Side-chain edits in a minibinder designed against a bacterial PPC domain-containing protein

The target was a bacterial PPC domain-containing protein with the sequence: MLVKTLSDAPERSFAVVLDPGEEAVASLLTFARDYGVTAGRFTGLGAFSGVTLGFFDPDKKDYDRIEIHEQVEVVNLTGNFATQGAEARVHPHAVVSKRDGTAWGGHLLEGHVRPTLEVMVTIDPVRLQRHTDPETGLPLLNLASGGD

The starting design was a minibinder of 94 residues: DKLRRLKRLYRRYAREYRRKIDELEEEGEDEELEEVFEEYFVQLNRIKSRLFELAVEQGDEELKALLRQFGKTADEEEAIQKYEELFEKYFKSQ

In silico complex, binder last:
């Protein structure tokens, strides 16, 4: 288990509201770039007119895609912000539900907002770094002090 | 005023971090130098954040566009240099 302190000082909090037609992953990345986010976390609620979820298959070292081409409720959006090199990175997961209440979850690859997505963001005054893991090819968090 | 405070904050950080970098380079302390670059990068991003917030509050589309001129770059040192160039130019013009 590896542990890193993110803040001993006041963090900053934001309400980020996305408009109809915006794509959620790209918009959160734009927010991170605009607001200089080097570490953060978020949760959100809302709805998508269409969504693509991913399931990482460790045998394939790739995502199986679940494409949902209909209006869904965003029951949960959760994730974090970090960096890789100087670039901002966003790692989002979501649970969405269809009209009949059946739910689907996974890594959020793409979500088109309609009519809104309300995201509560906390930014920490530290830097979290991701490094491409050679075994999986995924950009995993790499804390400065590796605990074995 | 918020802008004046940010200008002073940037110049204090730039001076302090440039001094630390010079000392560590002279001593050959590569690991400590990396930590100082990382800390500096965090502080520069915080200043960008406050400037962007100010630009939104004031409806300053020129400042927003200026702050968005940072291209996609993986190199931390290059990013720091771009921040310094941007902030020196912007704060001088204010």
């Amino acid at each position: 288990m590896l542990v890193k302190t993110l803040s001993d000082a006041p963090e900053r909090s934001f309400a980020v509201v996305l408009d109809p037609g915006e794509e959620a992953v790209a918009s959160l990345l734009t927010f991170a770039r605009d607001y200089g986010v080097t570490a953060g976390r978020f949760t959100g609620l809302g709805a998508f007119s269409g969504v693509t979820l991913g399931f990482f298959d460790p045998d394939k070292k790739d995502y199986d895609r679940i494409e949902i081409h209909e209006q869904v409720e965003v029951v949960n959006l959760t994730g974090n912000f970090a960096t890789q090199g100087a670039e901002a990175r966003v790692h989002p997961h979501a649970v969405v539900s269809k009209r009949d209440g059946t739910a689907w979850g996974g890594h959020l690859l793409e979500g088109h907002v309609r009519p809104t997505l309300e995201v509560m963001v906390t930014i920490d005054p530290v830097r979290l770094q991701r490094h491409t893991d050679p075994e999986t090819g995924l950009p995993l968090l790499n804390l400065a002090s590796g605990g074995d | 005023d918020k802008l004046r405070r940010l200008k002073r904050l940037y110049r204090r950080y730039a001076r302090e971090y440039r001094r630390k970098i010079d000392e560590l380079e002279e001593e050959g302390e590569d690991e400590e130098l990396e930590e100082v670059f990382e800390e500096y990068f965090v502080q520069l991003n915080r200043i960008k954040s406050r400037l962007f917030e100010l630009a939104v509050e004031q409806g300053d589309e020129e400042l927003k566009a200026l702050l968005r001129q940072f291209g996609k770059t993986a190199d931390e040192e290059e990013a720091i240099q771009k921040y310094e160039e941007l902030f020196e130019k912007y704060f001088k013009s204010q």

All structures and effects described here were computed rather than measured, and real binding may differ from these predictions.

The first mutant changed Ser49 to Gly in the binder's second helix, and predicted affinity rose sharply. The serine had rested against the target's Tyr35 and formed hydrogen bonds to that residue's backbone and to target Arg12. Glycine gave up these bonds and only grazed target Asp34, Tyr35 and Gly36. A gain despite lost hydrogen bonds suggested that space mattered more than polar contact here, with the absence of a side chain perhaps letting the helix sit more comfortably against the target. The mutant became the running best.

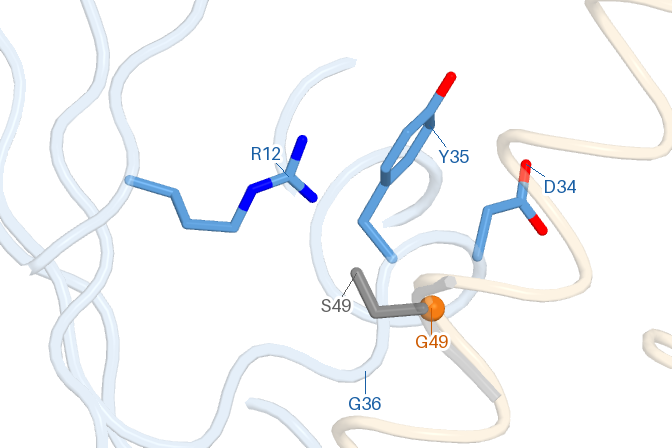
Ser49 to Gly, with the old side chain in gray, the new residue in orange, and target Arg12, Asp34, Tyr35 and Gly36 in blue. In every panel, a dashed line is a polar contact in that particular model; only those that persist from model to model count as bonds in the text.

The next mutant combined Val36 to Ala, Glu38 to Asn, Asn45 to Met and Glu76 to Ala, and was a better predicted binder. In the second helix, position 36 stayed clear of the target, while Asn38 kept the glutamate's contact with target Arg127 and added a hydrogen bond to it. Met45 lay over target Gly36 and Thr38 as the asparagine had, and its flexible, nonpolar chain may have suited that surface better. In the fourth helix, Ala76 gave up a salt bridge to Arg127. The binder's unchanged Val42 also gained contact with target Pro125. No single edit could be credited, and all four passed into the running best.

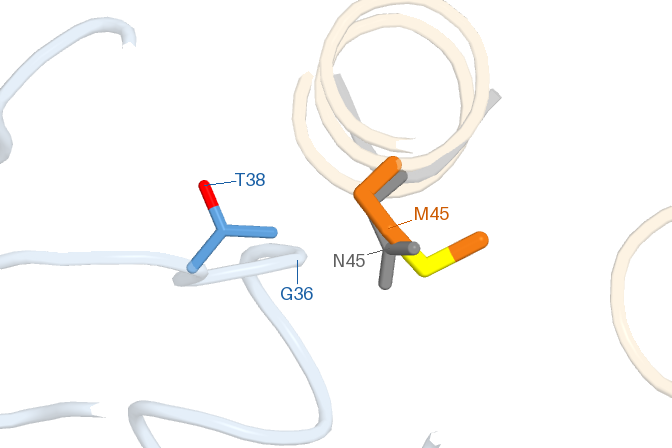
Asn45 to Met, shown with target Gly36 and Thr38.

Changing Asp1 to Ser together with Arg46 to Ser was predicted to improve binding. Residue 1, at the binder's amino terminus, made no lasting contact with the target in either form, and residue 46, in the second helix, only brushed target Gly36 before and after. The contacts therefore did not explain the gain. Both serines were carried forward in the new running best.

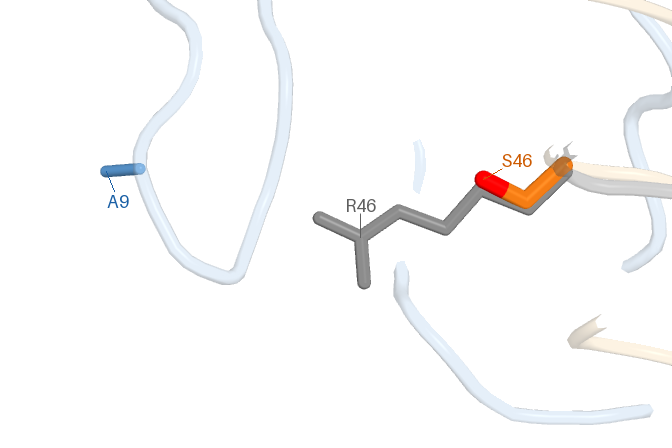
Arg46 to Ser, shown with target Ala9.

A mutant pairing Val42 to Ala with Thr73 to Ala was predicted to be neutral. The valine, in the second helix, had touched target Thr38, Pro125, Val126 and Arg127, whereas alanine reached only Val126. In the loop after the third helix, residue 73 went from skimming target Ala86 and Glu87 to skimming Ala86 alone. The binder also lost Phe41's contact with Ala86 and the backbone hydrogen bond between its Ala74 and that residue. These contacts appeared dispensable, but the edits offered no advantage and were not kept.

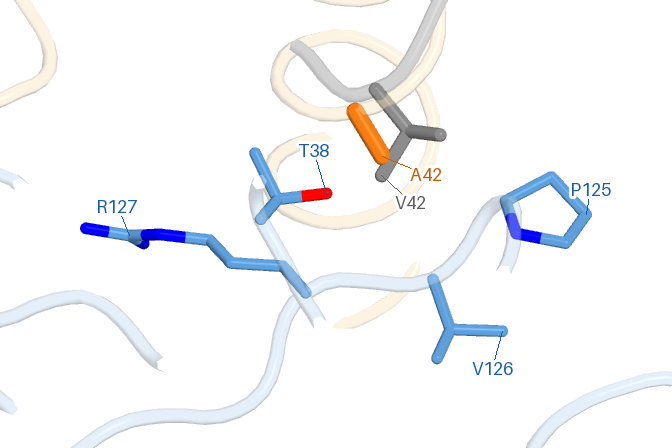
Val42 to Ala in the double mutant, shown with target Thr38, Pro125, Val126 and Arg127.

Val42 to Ala on its own left predicted affinity essentially unchanged. Again the smaller side chain retained only target Val126 among the valine's partners. Although valine fitted against a broad stretch of the target, its extra methyl groups seemed to contribute little. The running best retained Val42.

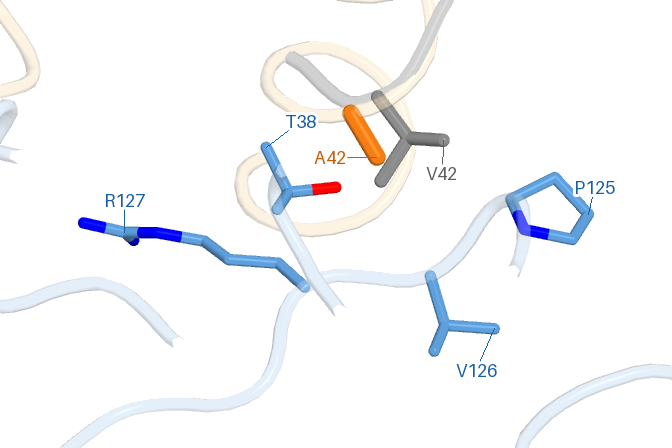
Val42 to Ala as a single edit, shown with target Thr38, Pro125, Val126 and Arg127.

Glu77 to Lys, in the fourth helix, was expected to have no appreciable effect on affinity. Neither side chain engaged the target, which probably explained why even a reversal of charge was tolerated. The edit was not adopted.

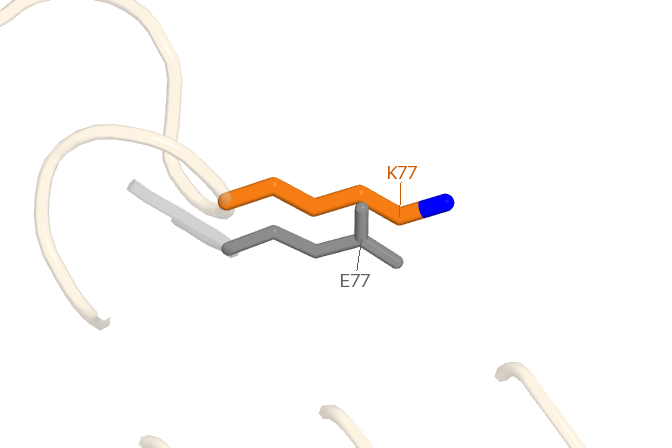
Glu77 to Lys, with no target residue near enough to be drawn.

With Leu54 changed to Ile, predicted binding stayed about level with the running best. This position belonged to the second helix, but neither residue there was in regular contact with the target. Exchanging one hydrophobic isomer for another presumably left the binding face undisturbed, and leucine was retained.

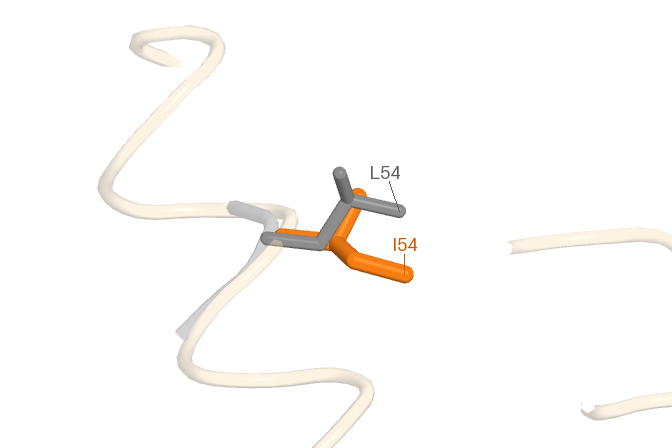
Leu54 to Ile, with no target residue within drawing range.

Combining Leu54 to Ile with Phe70 to Arg, in the third helix, was predicted to be neutral as well. Neither position formed a persistent contact with the target before or after, although the binder's Asn38 no longer nestled against target Arg127. Replacing an aromatic ring with a charged chain was apparently tolerable at a position that did not engage the target. Neither edit was carried forward.

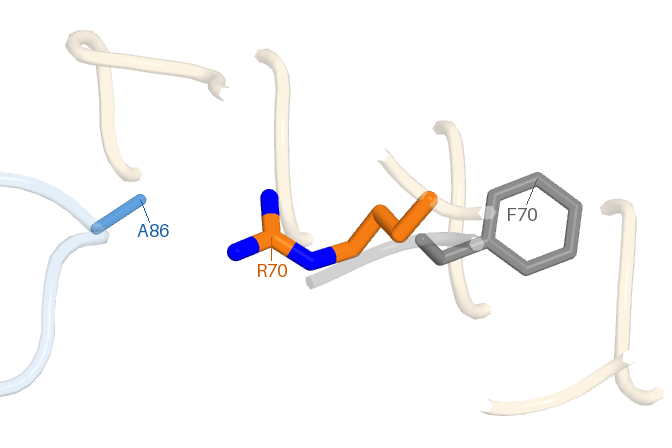
Phe70 to Arg, shown with target Ala86.

Gly49 to Thr was predicted to be strongly deleterious. Where glycine had merely approached target Asp34, Tyr35 and Gly36, threonine pressed against Tyr35 and formed a hydrogen bond to its backbone, much as the original serine had. Both hydroxyl-bearing residues thus made more contact than glycine and fared much worse in the predictions. The likeliest reading was that the helix passed too close to the target here to accommodate a side chain without cost. Gly49 stayed.

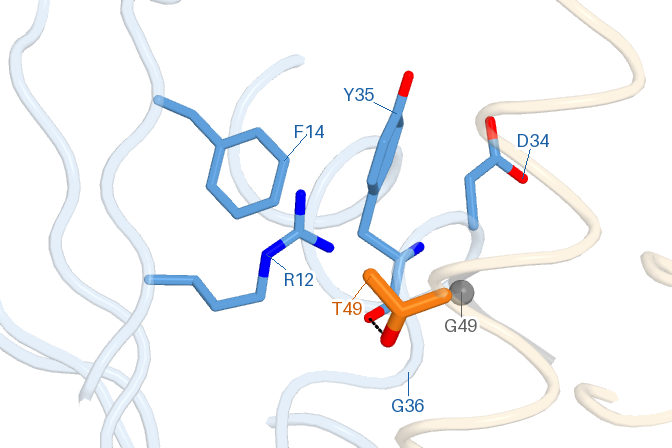
Gly49 to Thr, shown with target Arg12, Phe14, Asp34, Tyr35 and Gly36.

Four edits along the second helix, Asn38 to Leu, Lys48 to Met, Arg50 to His and Phe52 to Glu, together caused a steep fall in predicted affinity. The mutant could not be placed reliably on the target, so its new contacts were unknown. In the running best, Asn38 had hydrogen-bonded to target Arg127 and Lys48 to the backbone of target Arg33, bonds that leucine and methionine side chains cannot form. Arg50 had lain against target Arg12 despite their like charges, and Phe52 had covered target Asp34 and Tyr35. A glutamate near Asp34 might have been repelled, but the loss could not be assigned to one edit, and all were discarded.

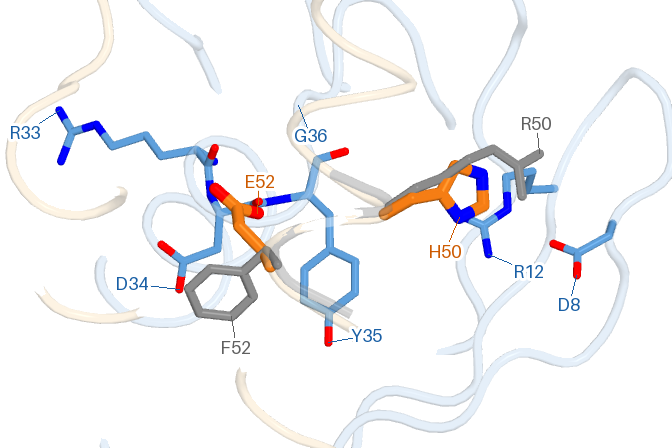
Arg50 to His and Phe52 to Glu, laid onto the earlier design's pose, with target Asp8, Arg12, Arg33, Asp34, Tyr35 and Gly36.

The mutant carrying Phe41 to Met, Met45 to Ile, Arg68 to Tyr and Gly71 to Leu was a far poorer predicted binder. Phe41, in the second helix, had spanned target Thr38, Ala86 and Arg127, but methionine reached only Ala86. Ile45 still met target Gly36 and Thr38. In the third helix, Tyr68 lay against target Asp34 with a hydrogen bond in place of the arginine's salt bridge, and Leu71 lost the glycine's faint contact with target Glu87. Binder Asn38 also drew back from Arg127, Val42 parted from target Pro125, and Ala74 lost its backbone bond to Ala86. Removal of the ring and the salt bridge were both plausible causes, and none of the edits was kept.

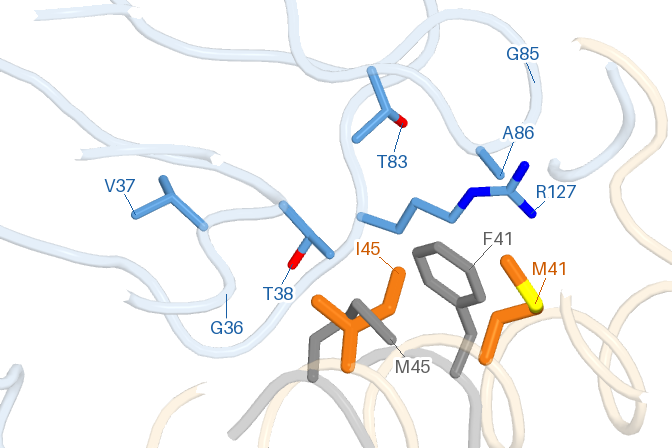
Phe41 to Met and Met45 to Ile, shown with target Gly36, Val37, Thr38, Thr83, Gly85, Ala86 and Arg127.

The single edit Phe52 to Gly was expected to reduce affinity severely. The ring had rested on target Asp34 and Tyr35, and glycine made no stable contact in its place. The salt bridge from binder Arg68 to Asp34 also disappeared, and a new contact between binder Ala76 and target Gly85 did not compensate. The phenylalanine probably both covered this patch and supported the neighboring ion pair, although glycine may also have loosened the helix. The running best kept Phe52.

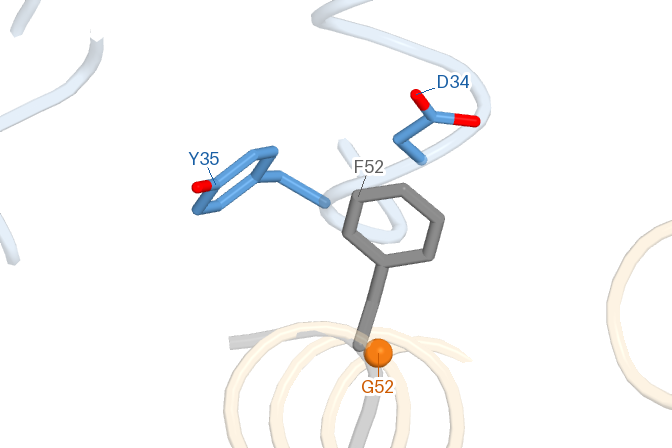
Phe52 to Gly, shown with target Asp34 and Tyr35.

Phe52 to Leu, made alongside Ala79 to Glu, was predicted to impair binding greatly. Leucine held on to target Asp34 but did not reach Tyr35. In the fourth helix, Glu79 leaned on target Ala86, which the alanine had only brushed, and the backbone hydrogen bond to Ala86 moved from binder Ala74 to Thr73. The glutamate may have shared in the loss, but the result agreed with the idea that position 52 needed a ring large enough to meet Tyr35. Both edits were dropped.

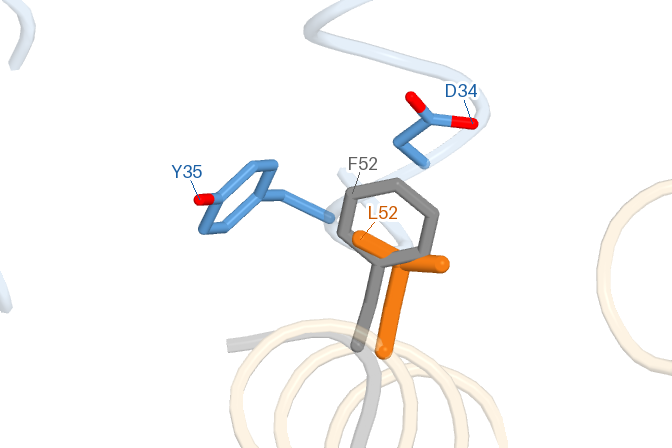
Phe52 to Leu, shown with target Asp34 and Tyr35.

When Phe41 to Met was paired with Met45 to Leu, predicted affinity fell. This time Met41 touched target Arg127 but neither Thr38 nor Ala86, while Leu45 preserved the contacts with target Gly36 and Thr38. The contacts pointed toward position 41, where a slender chain seemed unable to cover what the ring had, though the two effects were not separated. The running best was unchanged.

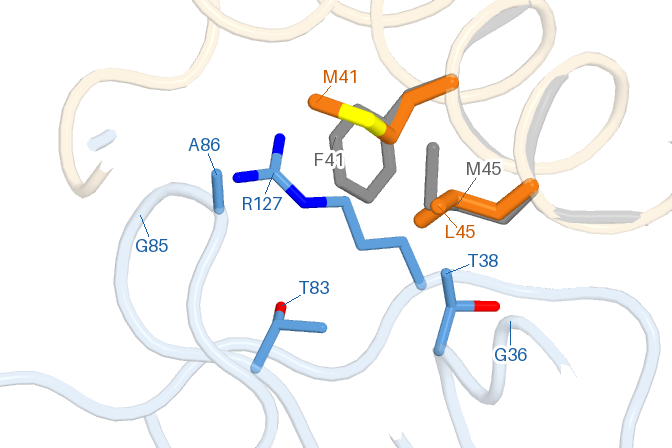
Phe41 to Met and Met45 to Leu, shown with target Gly36, Thr38, Thr83, Gly85, Ala86 and Arg127.

The adjacent edits Phe41 to Leu and Val42 to Ile were together predicted to be highly deleterious. Leu41 lost target Thr38 and was left with glancing contact to Ala86 and Arg127. Ile42 kept target Val126 and Arg127 but lost Thr38 and Pro125. Since alanine at 42 had shed contacts without penalty, the missing ring was the more obvious suspect, although the bulkier isoleucine may have added to the cost. The pair was not retained.

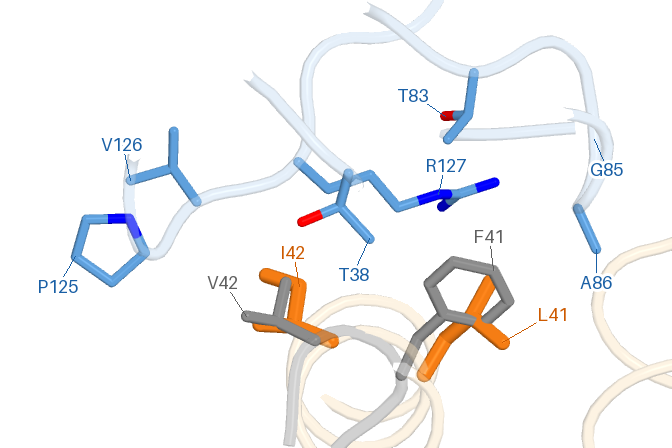
Val42 to Ile and Phe41 to Leu, shown with target Thr38, Thr83, Gly85, Ala86, Pro125, Val126 and Arg127.

Val42 to Gln gave a comparable predicted binder. Glutamine lay along target Pro125 and Val126 and relinquished the valine's contacts with Thr38 and Arg127. Together with the alanine result, this suggested that the position accepted both small and polar side chains. Valine remained in the running best.

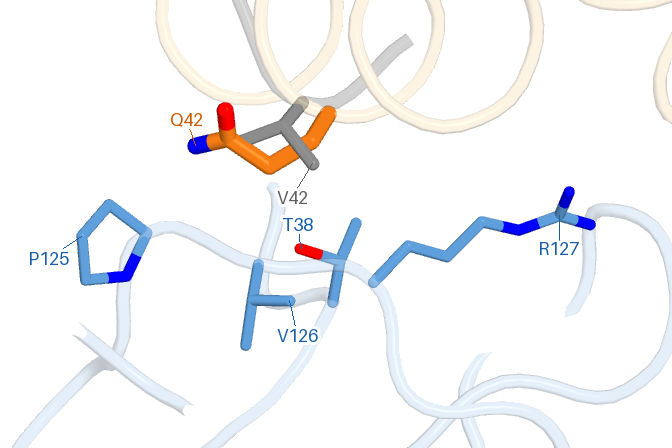
Val42 to Gln, shown with target Thr38, Pro125, Val126 and Arg127.

A mutant with Asp30 to Glu, Phe41 to Leu, Met45 to Gln and Ser46 to Asp, all in the second helix, was expected to reduce affinity. Position 30 remained out of contact, Gln45 still lay over target Gly36 and Thr38, and Asp46 only skirted target Arg12 and Gly36. Leu41 retained target Arg127 but lost Thr38 and Ala86. Thinner coverage at position 41 was again a likely contributor, as perhaps was the greater polarity at 45. The edits were set aside.

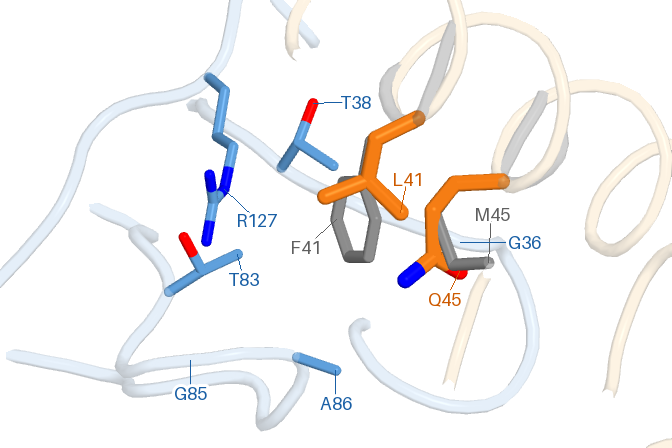
Met45 to Gln and Phe41 to Leu, shown with target Gly36, Thr38, Thr83, Gly85, Ala86 and Arg127.

Thr73 to Ala alone was predicted to be neutral. The loop residue lost its marginal contact with target Glu87 and stayed near Ala86. As in the earlier double mutant, binder Phe41 separated from Ala86 and binder Ala74 lost its backbone hydrogen bond to it. Neither interaction therefore seemed essential, which hinted that the value of Phe41 lay more with target Thr38 and Arg127. The edit was not taken up.

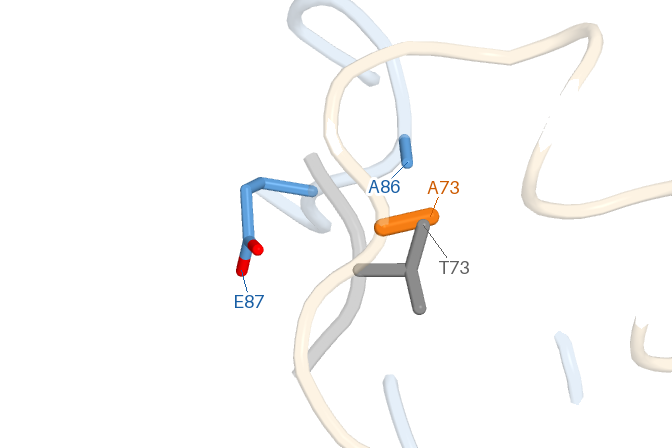
Thr73 to Ala, shown with target Ala86 and Glu87.

The best design overall was thus the third mutant, a far better predicted binder than the starting design, with a confidently modelled interface. It carried Asp1 to Ser, Val36 to Ala, Glu38 to Asn, Asn45 to Met, Arg46 to Ser, Ser49 to Gly and Glu76 to Ala, giving the sequence: SKLRRLKRLYRRYAREYRRKIDELEEEGEDEELEEAFNEYFVQLMSIKGRLFELAVEQGDEELKALLRQFGKTADAEEAIQKYEELFEKYFKSQ

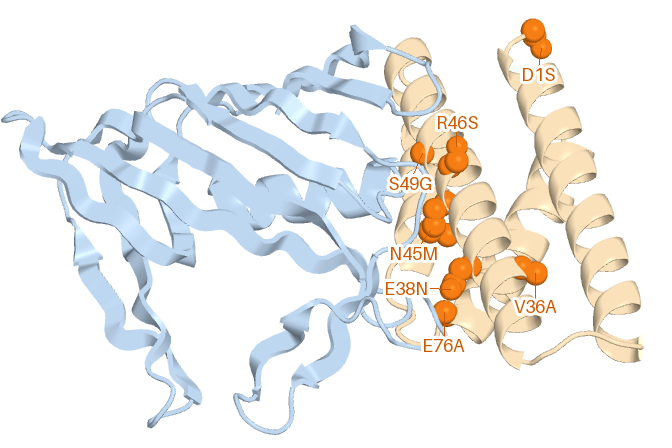
The final complex, with the target in pale blue, the binder in pale orange and the side chains that differ from the start as orange spheres.

Against this target, the predictions favored an interface carried mainly by the binder's second helix. The clearest preferences were for glycine at 49, close to target Asp34, Tyr35 and Gly36, and for phenylalanine at 52, covering Asp34 and Tyr35. Phenylalanine also appeared preferable at 41, against target Thr38 and Arg127, although it was only ever replaced alongside other edits. A flexible, nonpolar Met45 over target Gly36 and Thr38 and a neutral, hydrogen-bonding Asn38 at Arg127 belonged to a favorable combination, but their separate worth was unresolved. The same uncertainty applied to the polar contacts of binder Lys48 with the target's Arg33 backbone and binder Arg68 with target Asp34, while the salt bridge from binder Glu53 to target Arg12 went untested. Binder positions 42, 54, 70, 73 and 77 allowed some latitude. What the predictions argued against was a side chain at 49, even one offering a hydrogen bond, and the exchange of either aromatic ring at 41 or 52 for a smaller or aliphatic residue.